Q: A leucine on a helix, with acidic residues nearby, marks this site on adenosylmethionine decarboxylase from Bacteroidales. The binder is a nanobody, and both chains are numbered sequentially.

Target: MKHRFKGSHILAEFYGISNTNDDKDSLKLCLENCCEQARLTLMKFDHVVFPNGGYTAFALLAESHISIHTYPEYRSIFLDVFTCGDADTMKIIDLLSDYYQPEEKQIKVIERGNDNLNMQ

Starting nanobody: DVQLQASGGGSVQAGGSLRLSCVASQNILRFRIMGWYRQVPGSQRERVALIYKDRTALAGSVEGRFTISRDNAKNSIYLQMNNLKPEDSAVYYCRAVGRGDYWGQGTQVTVSS

Backbone model:
Amino acid sequence: MKHRFKGSHILAEFYGISNTNDDKDSLKLCLENCCEQARLTLMKFDHVVFPNGGYTAFALLAESHISIHTYPEYRSIFLDVFTCGDADTMKIIDLLSDYYQPEEKQIKVIERGNDNLNMQ
Amino acid sequence: DVQLQASGGGSVQAGGSLRLSCVASQNILRFRIMGWYRQVPGSQRERVALIYKDRTALAGSVEGRFTISRDNAKNSIYLQMNNLKPEDSAVYYCRAVGRGDYWGQGTQVTVSS
Repeated sequence: MKHRFKGSHILAEFYGISNTNDDKDSLKLCLENCCEQARLTLMKFDHVVFPNGGYTAFALLAESHISIHTYPEYRSIFLDVFTCGDADTMKIIDLLSDYYQPEEKQIKVIERGNDNLNMQ
Repeated sequence: DVQLQASGGGSVQAGGSLRLSCVASQNILRFRIMGWYRQVPGSQRERVALIYKDRTALAGSVEGRFTISRDNAKNSIYLQMNNLKPEDSAVYYCRAVGRGDYWGQGTQVTVSS
């Protein structure tokens, strides 16, 4: 893991998802695949299911995090993916898109931090 | 709609092996996830195995004895069951999750001591 104060934060919405319902084990397999493909380390994962079948999930990575908030009544989800250093953050979005199969996506990328602080 | 046909159950003595098959009526690459569950009378269905891409998860009680696999060309998943024990006796159901939540009709496995 590179110790740089620089990262990429992707804020995404997926729309037009036919089925937002997942159990914890199914979602964990997906997130483990995402981490393996992006060369990230999954440290912890949990998810809370609400009465309407929606859920909030959070994956704590050695380098950052992934959060997922589902809204079944809108057939839509919010995604936050933050990774430090040179990790391929967009690959995680692509893998999650393959998993959820949305009809449309909105994606905003925010570069964060400044790794020149070694001169301070 | 989606049809899942499970087969391969039967009677076997403890220590034996069986291979269950589940054939889907459509391309299994369209499913998000597939797996095997089992149920004894009077109990809830319990997860036995899941498969997602190249990753698998097995229930602790069957880890090291069972293997789940997939054949995309045959639209099938399999459950290889080795070193069977009487407590493995159950109706085994395959499941696929995609646009909906789909279940097969089940296949009986009976393990005698």

How do they meet?

A: That leucine, the target's L29, lies against the binder's CDR2 residues L50, Y52 and A57. Around it, binder R47, K53 and R55 pair with target D25, D98 and E32/E36, respectively. All structures here are predicted, and every verdict on binding is computed from their interfaces rather than measured.

Q: With that design as the baseline, what do L50Y, Y52F and G98V do?

A: They bring a large predicted loss, with no reliable pose. In the baseline, binder L50 touches target D25 and L29, Y52 rests on target L29, C30, N33 and Y99, and the backbone of G98 in CDR3 hydrogen-bonds to target N19. This step cannot separate the mutations.

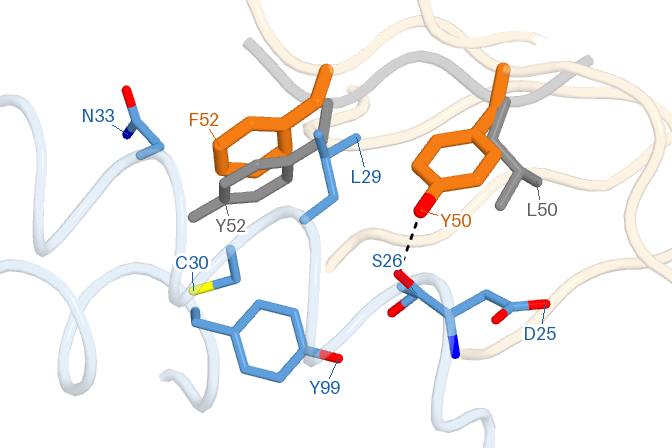
Y52F and L50Y near target D25, L29, C30 and Y99, with old side chains gray, new ones orange and target residues blue. In every panel, a dashed line is a polar contact in that particular model; the text follows the consensus of the predictions, so the two can differ.

Q: And L50Y alone?

A: Predicted affinity falls sharply, again without a dependable pose. The space against target D25 and L29 probably suits leucine but cannot take a bulky ring.

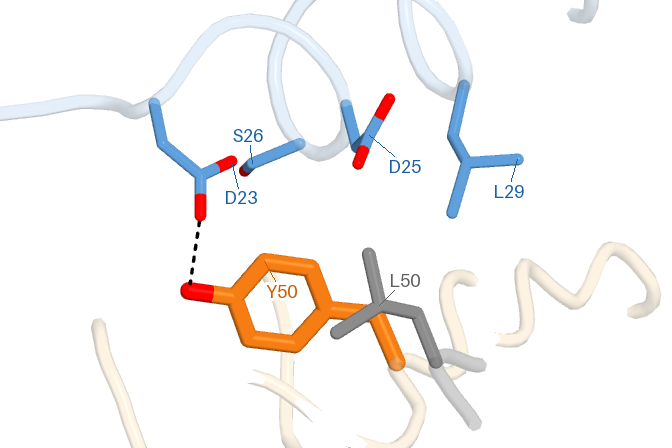
L50Y beside target D23, D25, S26 and L29.

Q: What about Y52T, R55M and R99E?

A: The predicted loss is large, and the binding mode uncertain. Threonine lacks the ring that covers target L29 and C30, and methionine cannot form salt bridges with target E32 and E36. Binder position 99, beside target S18, also turns negative near an acidic surface. Any of these could contribute.

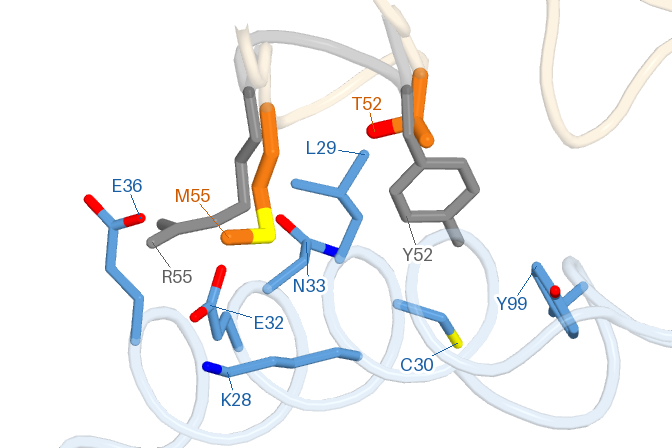
R55M and Y52T, laid onto the earlier design's pose, near target L29, C30, E32 and E36.

Q: How do R32F, R55S and R99I fare?

A: Predicted affinity decreases steeply, and no pose is convincing. The binder gives up arginines, including R55 and CDR1's R32, which pairs with target D22 and hydrogen-bonds to the backbone of target N19, N21 and Y99. Losing so much positive charge may suit this acidic site poorly.

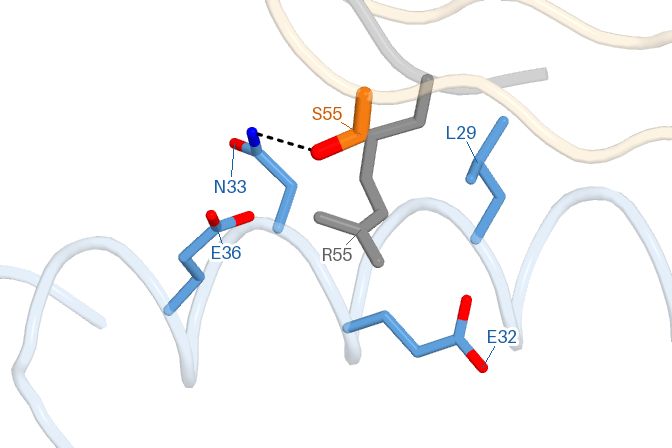
R55S beside target L29, E32, N33 and E36.

Q: And R55L with G98I and R99N?

A: That is a predicted loss. Binder L55 sits against target L29, E32 and N33, but the salt bridges are gone. Binder I98 loses the hydrogen bond to target N19, and N99 only grazes that loop. Binder K53's new contact with target N33 apparently does not compensate.

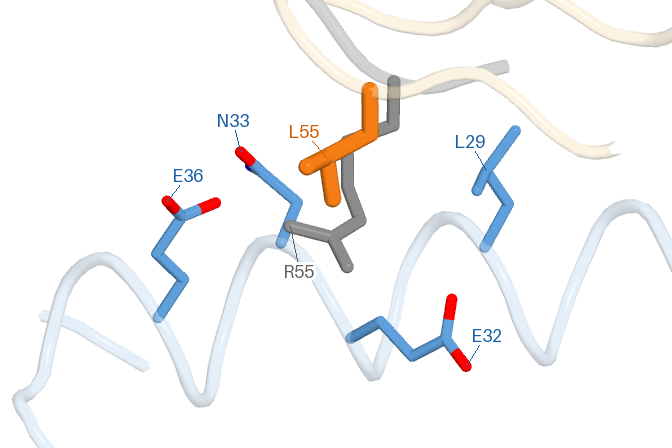
R55L beside target L29, E32, N33 and E36.

Q: What follows from R32Y, G98S and R99K?

A: A predicted gain, and all three mutations enter the baseline. Binder S98 keeps the backbone bond to target N19, and K99 lies against target Q101. In CDR1, F31 now meets target D98 and Q101, and I33 reaches target Y99. Yet binder Y32 makes no lasting contact, while Y52 leaves target N33 and A57 eases off target L29. The new packing may outweigh those losses, but no single mutation can be credited.

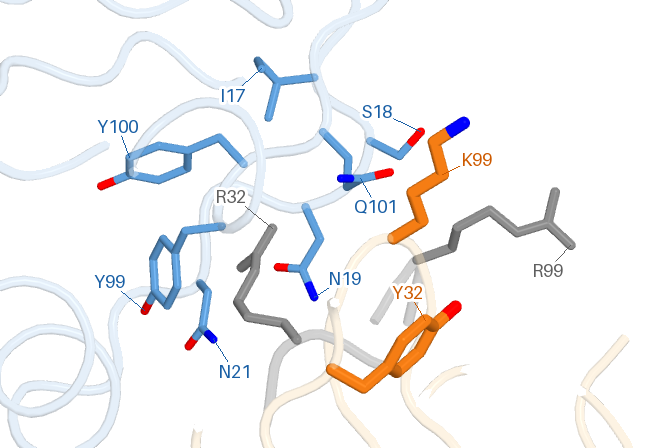
R32Y and R99K near target S18, N19, N21, Y99 and Q101.

Q: From there, what about F31L, I33V and S98G?

A: Predicted affinity is essentially unchanged, so the baseline stays. Binder L31 covers target D98 and Q101 as phenylalanine does, V33 keeps target S26 but loses Y99, and G98 retains the bond to target N19. A backbone bond needs no side chain, which may explain why glycine serves.

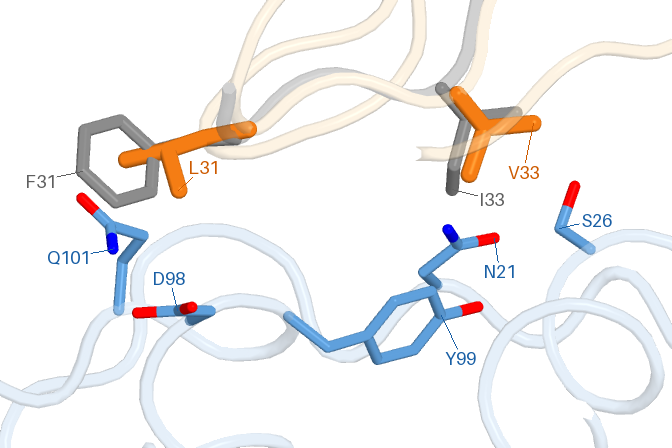
I33V and F31L near target S26, D98, Y99 and Q101.

Q: What do Y52R, K53N and G100N give?

A: A large predicted loss, with no trustworthy pose. Arginine puts a charge where the binder's ring meets the largely nonpolar target L29, C30 and Y99, and N53 cannot keep the salt bridge to target D98. Binder G100 only brushes target N19, though replacing a glycine can strain a loop.

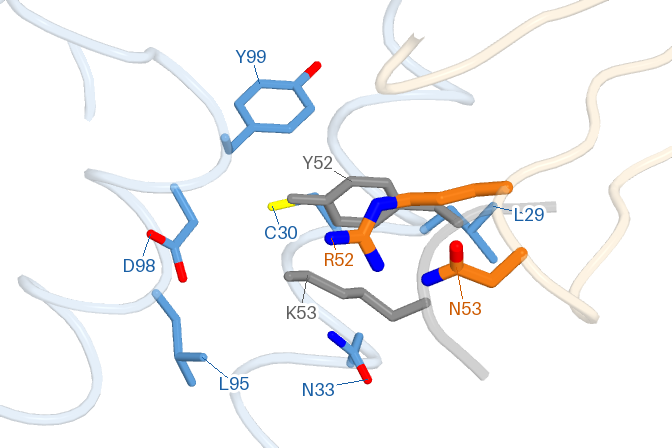
Y52R and K53N near target L29, C30, D98 and Y99.

Q: And T56L by itself?

A: Predicted affinity drops heavily, and the binder finds no settled position. Its T56 hardly touches target L29, so the contacts do not explain this. The threonine may help shape CDR2.

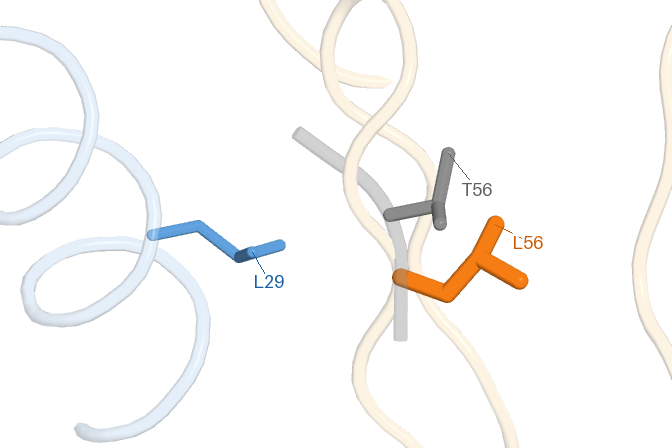
T56L beside target L29.

Q: What does A57K do?

A: Predicted affinity increases, and K57 joins the baseline. The binder's alanine only skims target L29, whereas lysine lies along target D25 and forms a salt bridge with it. As this mutation comes alone, the gain is its own, probably because a long, positive side chain can reach that acid.

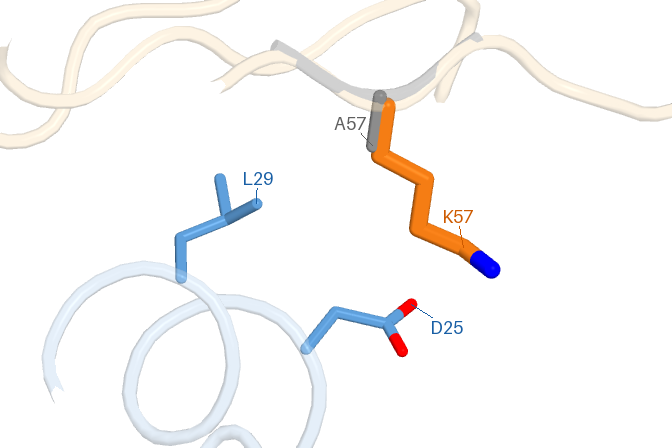
A57K beside target D25 and L29.

Q: How about Y52N, S98Q and G100A?

A: The result is a large predicted loss and an unresolved pose. Small, polar asparagine is unlikely to cover target L29, C30 and Y99 as tyrosine does. The CDR3 mutations could also disturb the backbone near target N19.

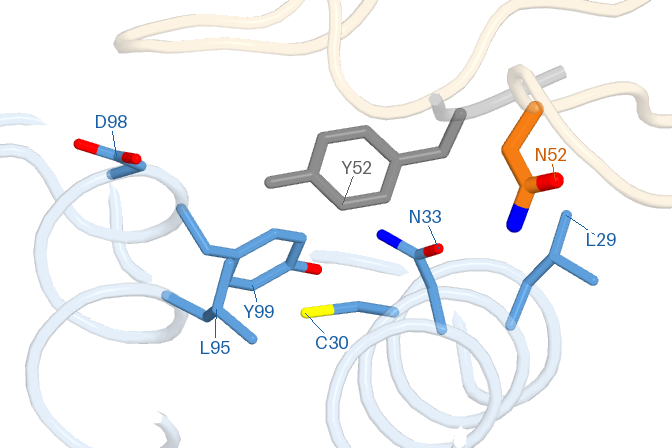
Y52N near target L29, C30, L95 and Y99.

Q: And R55V alone?

A: Predicted affinity decreases greatly. Valine still touches target L29, E32 and N33, but the salt bridges to E32 and E36 vanish, and a new hydrogen bond from binder S98 to target Q101 does not offset them. Charge seems to be what matters, consistent with the steps containing methionine, serine or leucine here.

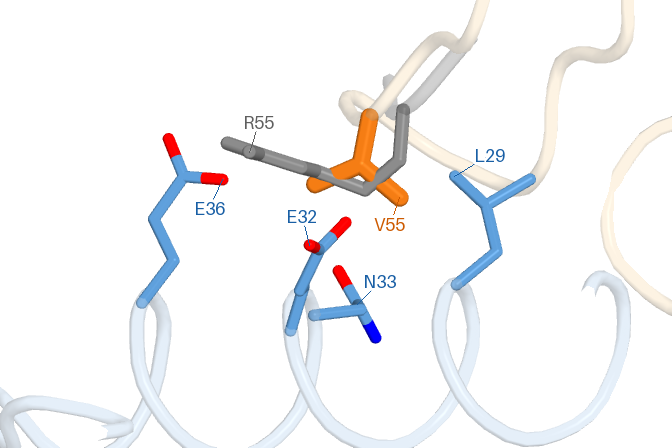
R55V beside target L29, E32, N33 and E36.

Q: What happens with T56Y, K57R and K99S?

A: They give a predicted loss. Binder R57 keeps the salt bridge to target D25 but comes close to target K28, which may repel it. Binder Y56 only grazes target L29, and S99 has little hold on target Q101. Binder F31 also leaves target Q101 and R55 leaves target L29, so the cause may be shared.

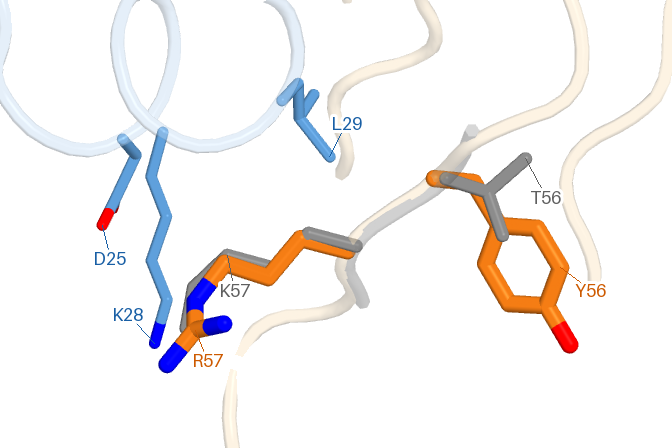
K57R and T56Y near target D25, K28 and L29.

Q: And I33M?

A: Predicted affinity decreases. Methionine keeps target S26 but trades Y99 for L29, while binder R47 adds packing against target D25. Since V33 also loses target Y99 in a neutral step, that contact alone is a doubtful explanation. A branched side chain may simply fit better.

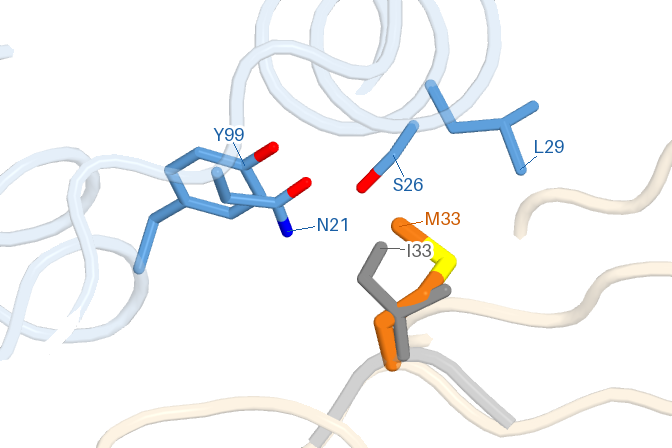
I33M near target N21, S26, L29 and Y99.

Q: What about Y52A, K53Y and K57E?

A: A large predicted loss follows, with no credible pose. The binder loses its ring against target L29, C30 and Y99, along with the lysine that pairs with target D98. Its E57 would also face the like charge of target D25. Each is a plausible cause.

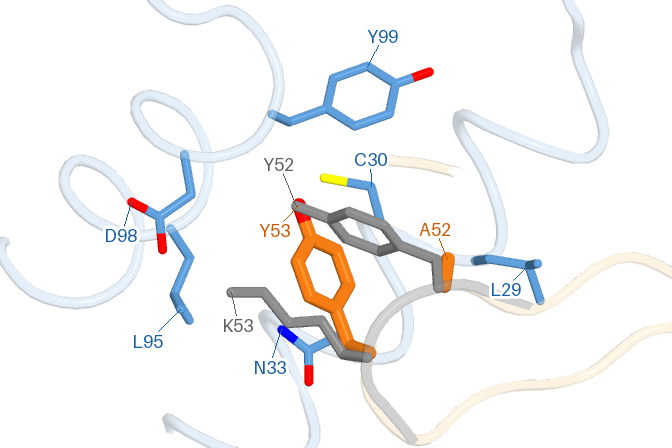
K53Y and Y52A, laid onto the earlier design's pose, near target L29, C30, D98 and Y99.

Q: How do L50I, K57R and V97P turn out?

A: Predicted affinity is much lower, and the pose is in doubt. Isoleucine branches closer to the backbone than leucine and may fit target D25 and L29 poorly. Arginine could again approach target K28, and proline could bend CDR3 where V97 skims target N19 and N21. None is isolated here.

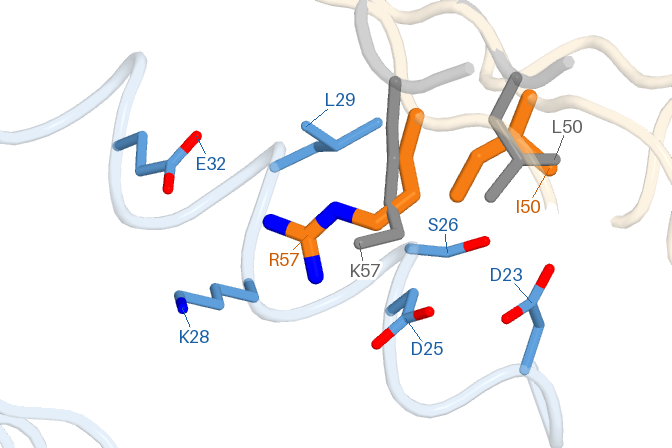
L50I and K57R near target D25, S26, K28 and L29.

Q: And L58Y?

A: It brings a large predicted loss. Neither leucine nor tyrosine at this CDR2 position keeps any contact with the target, so the interface offers no direct explanation.

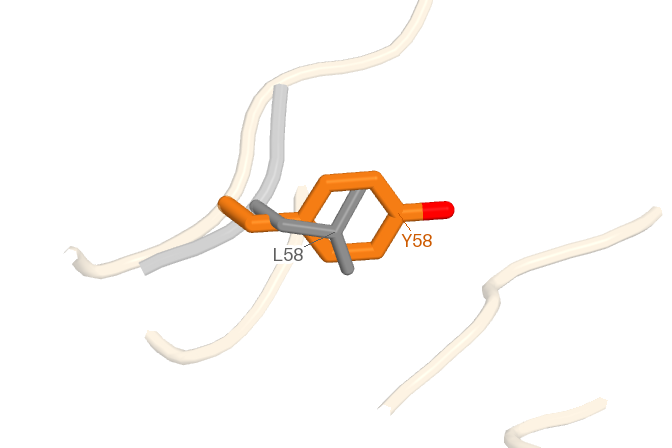
L58Y, with no target residue close enough to be drawn.

Q: Which design is best overall?

A: The one carrying R32Y, A57K, G98S and R99K. It shows a large predicted gain over the start, and its interface is modelled with confidence.

Final nanobody: DVQLQASGGGSVQAGGSLRLSCVASQNILRFYIMGWYRQVPGSQRERVALIYKDRTKLAGSVEGRFTISRDNAKNSIYLQMNNLKPEDSAVYYCRAVSKGDYWGQGTQVTVSS

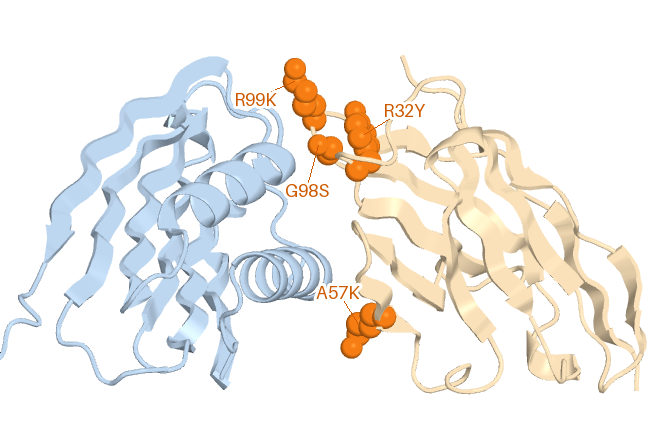
The final complex, with the target pale blue, the binder pale orange and side chains that differ from the start as orange spheres.

Q: So what does this target want from a binder?

A: The predictions favor a nonpolar center ringed by positive charge. Binder L50 and Y52 cover target L29 and its neighbors, though Y52 is never changed alone. Around them, R55 pairs with target E32 and E36, K57 with target D25, K53 with target D98, and framework R47 with target D23 and D25.

At the edges, they favor hydrophobic residues at binder 31 and 33, branched at 33, a small residue at 98 with its backbone bonded to target N19, and lysine at 99 against target Q101. They argue against tyrosine at 50, an uncharged 55, methionine at 33 and, less certainly, arginine or glutamate at 57. Binder T56 and L58 are best kept, despite making little or no contact.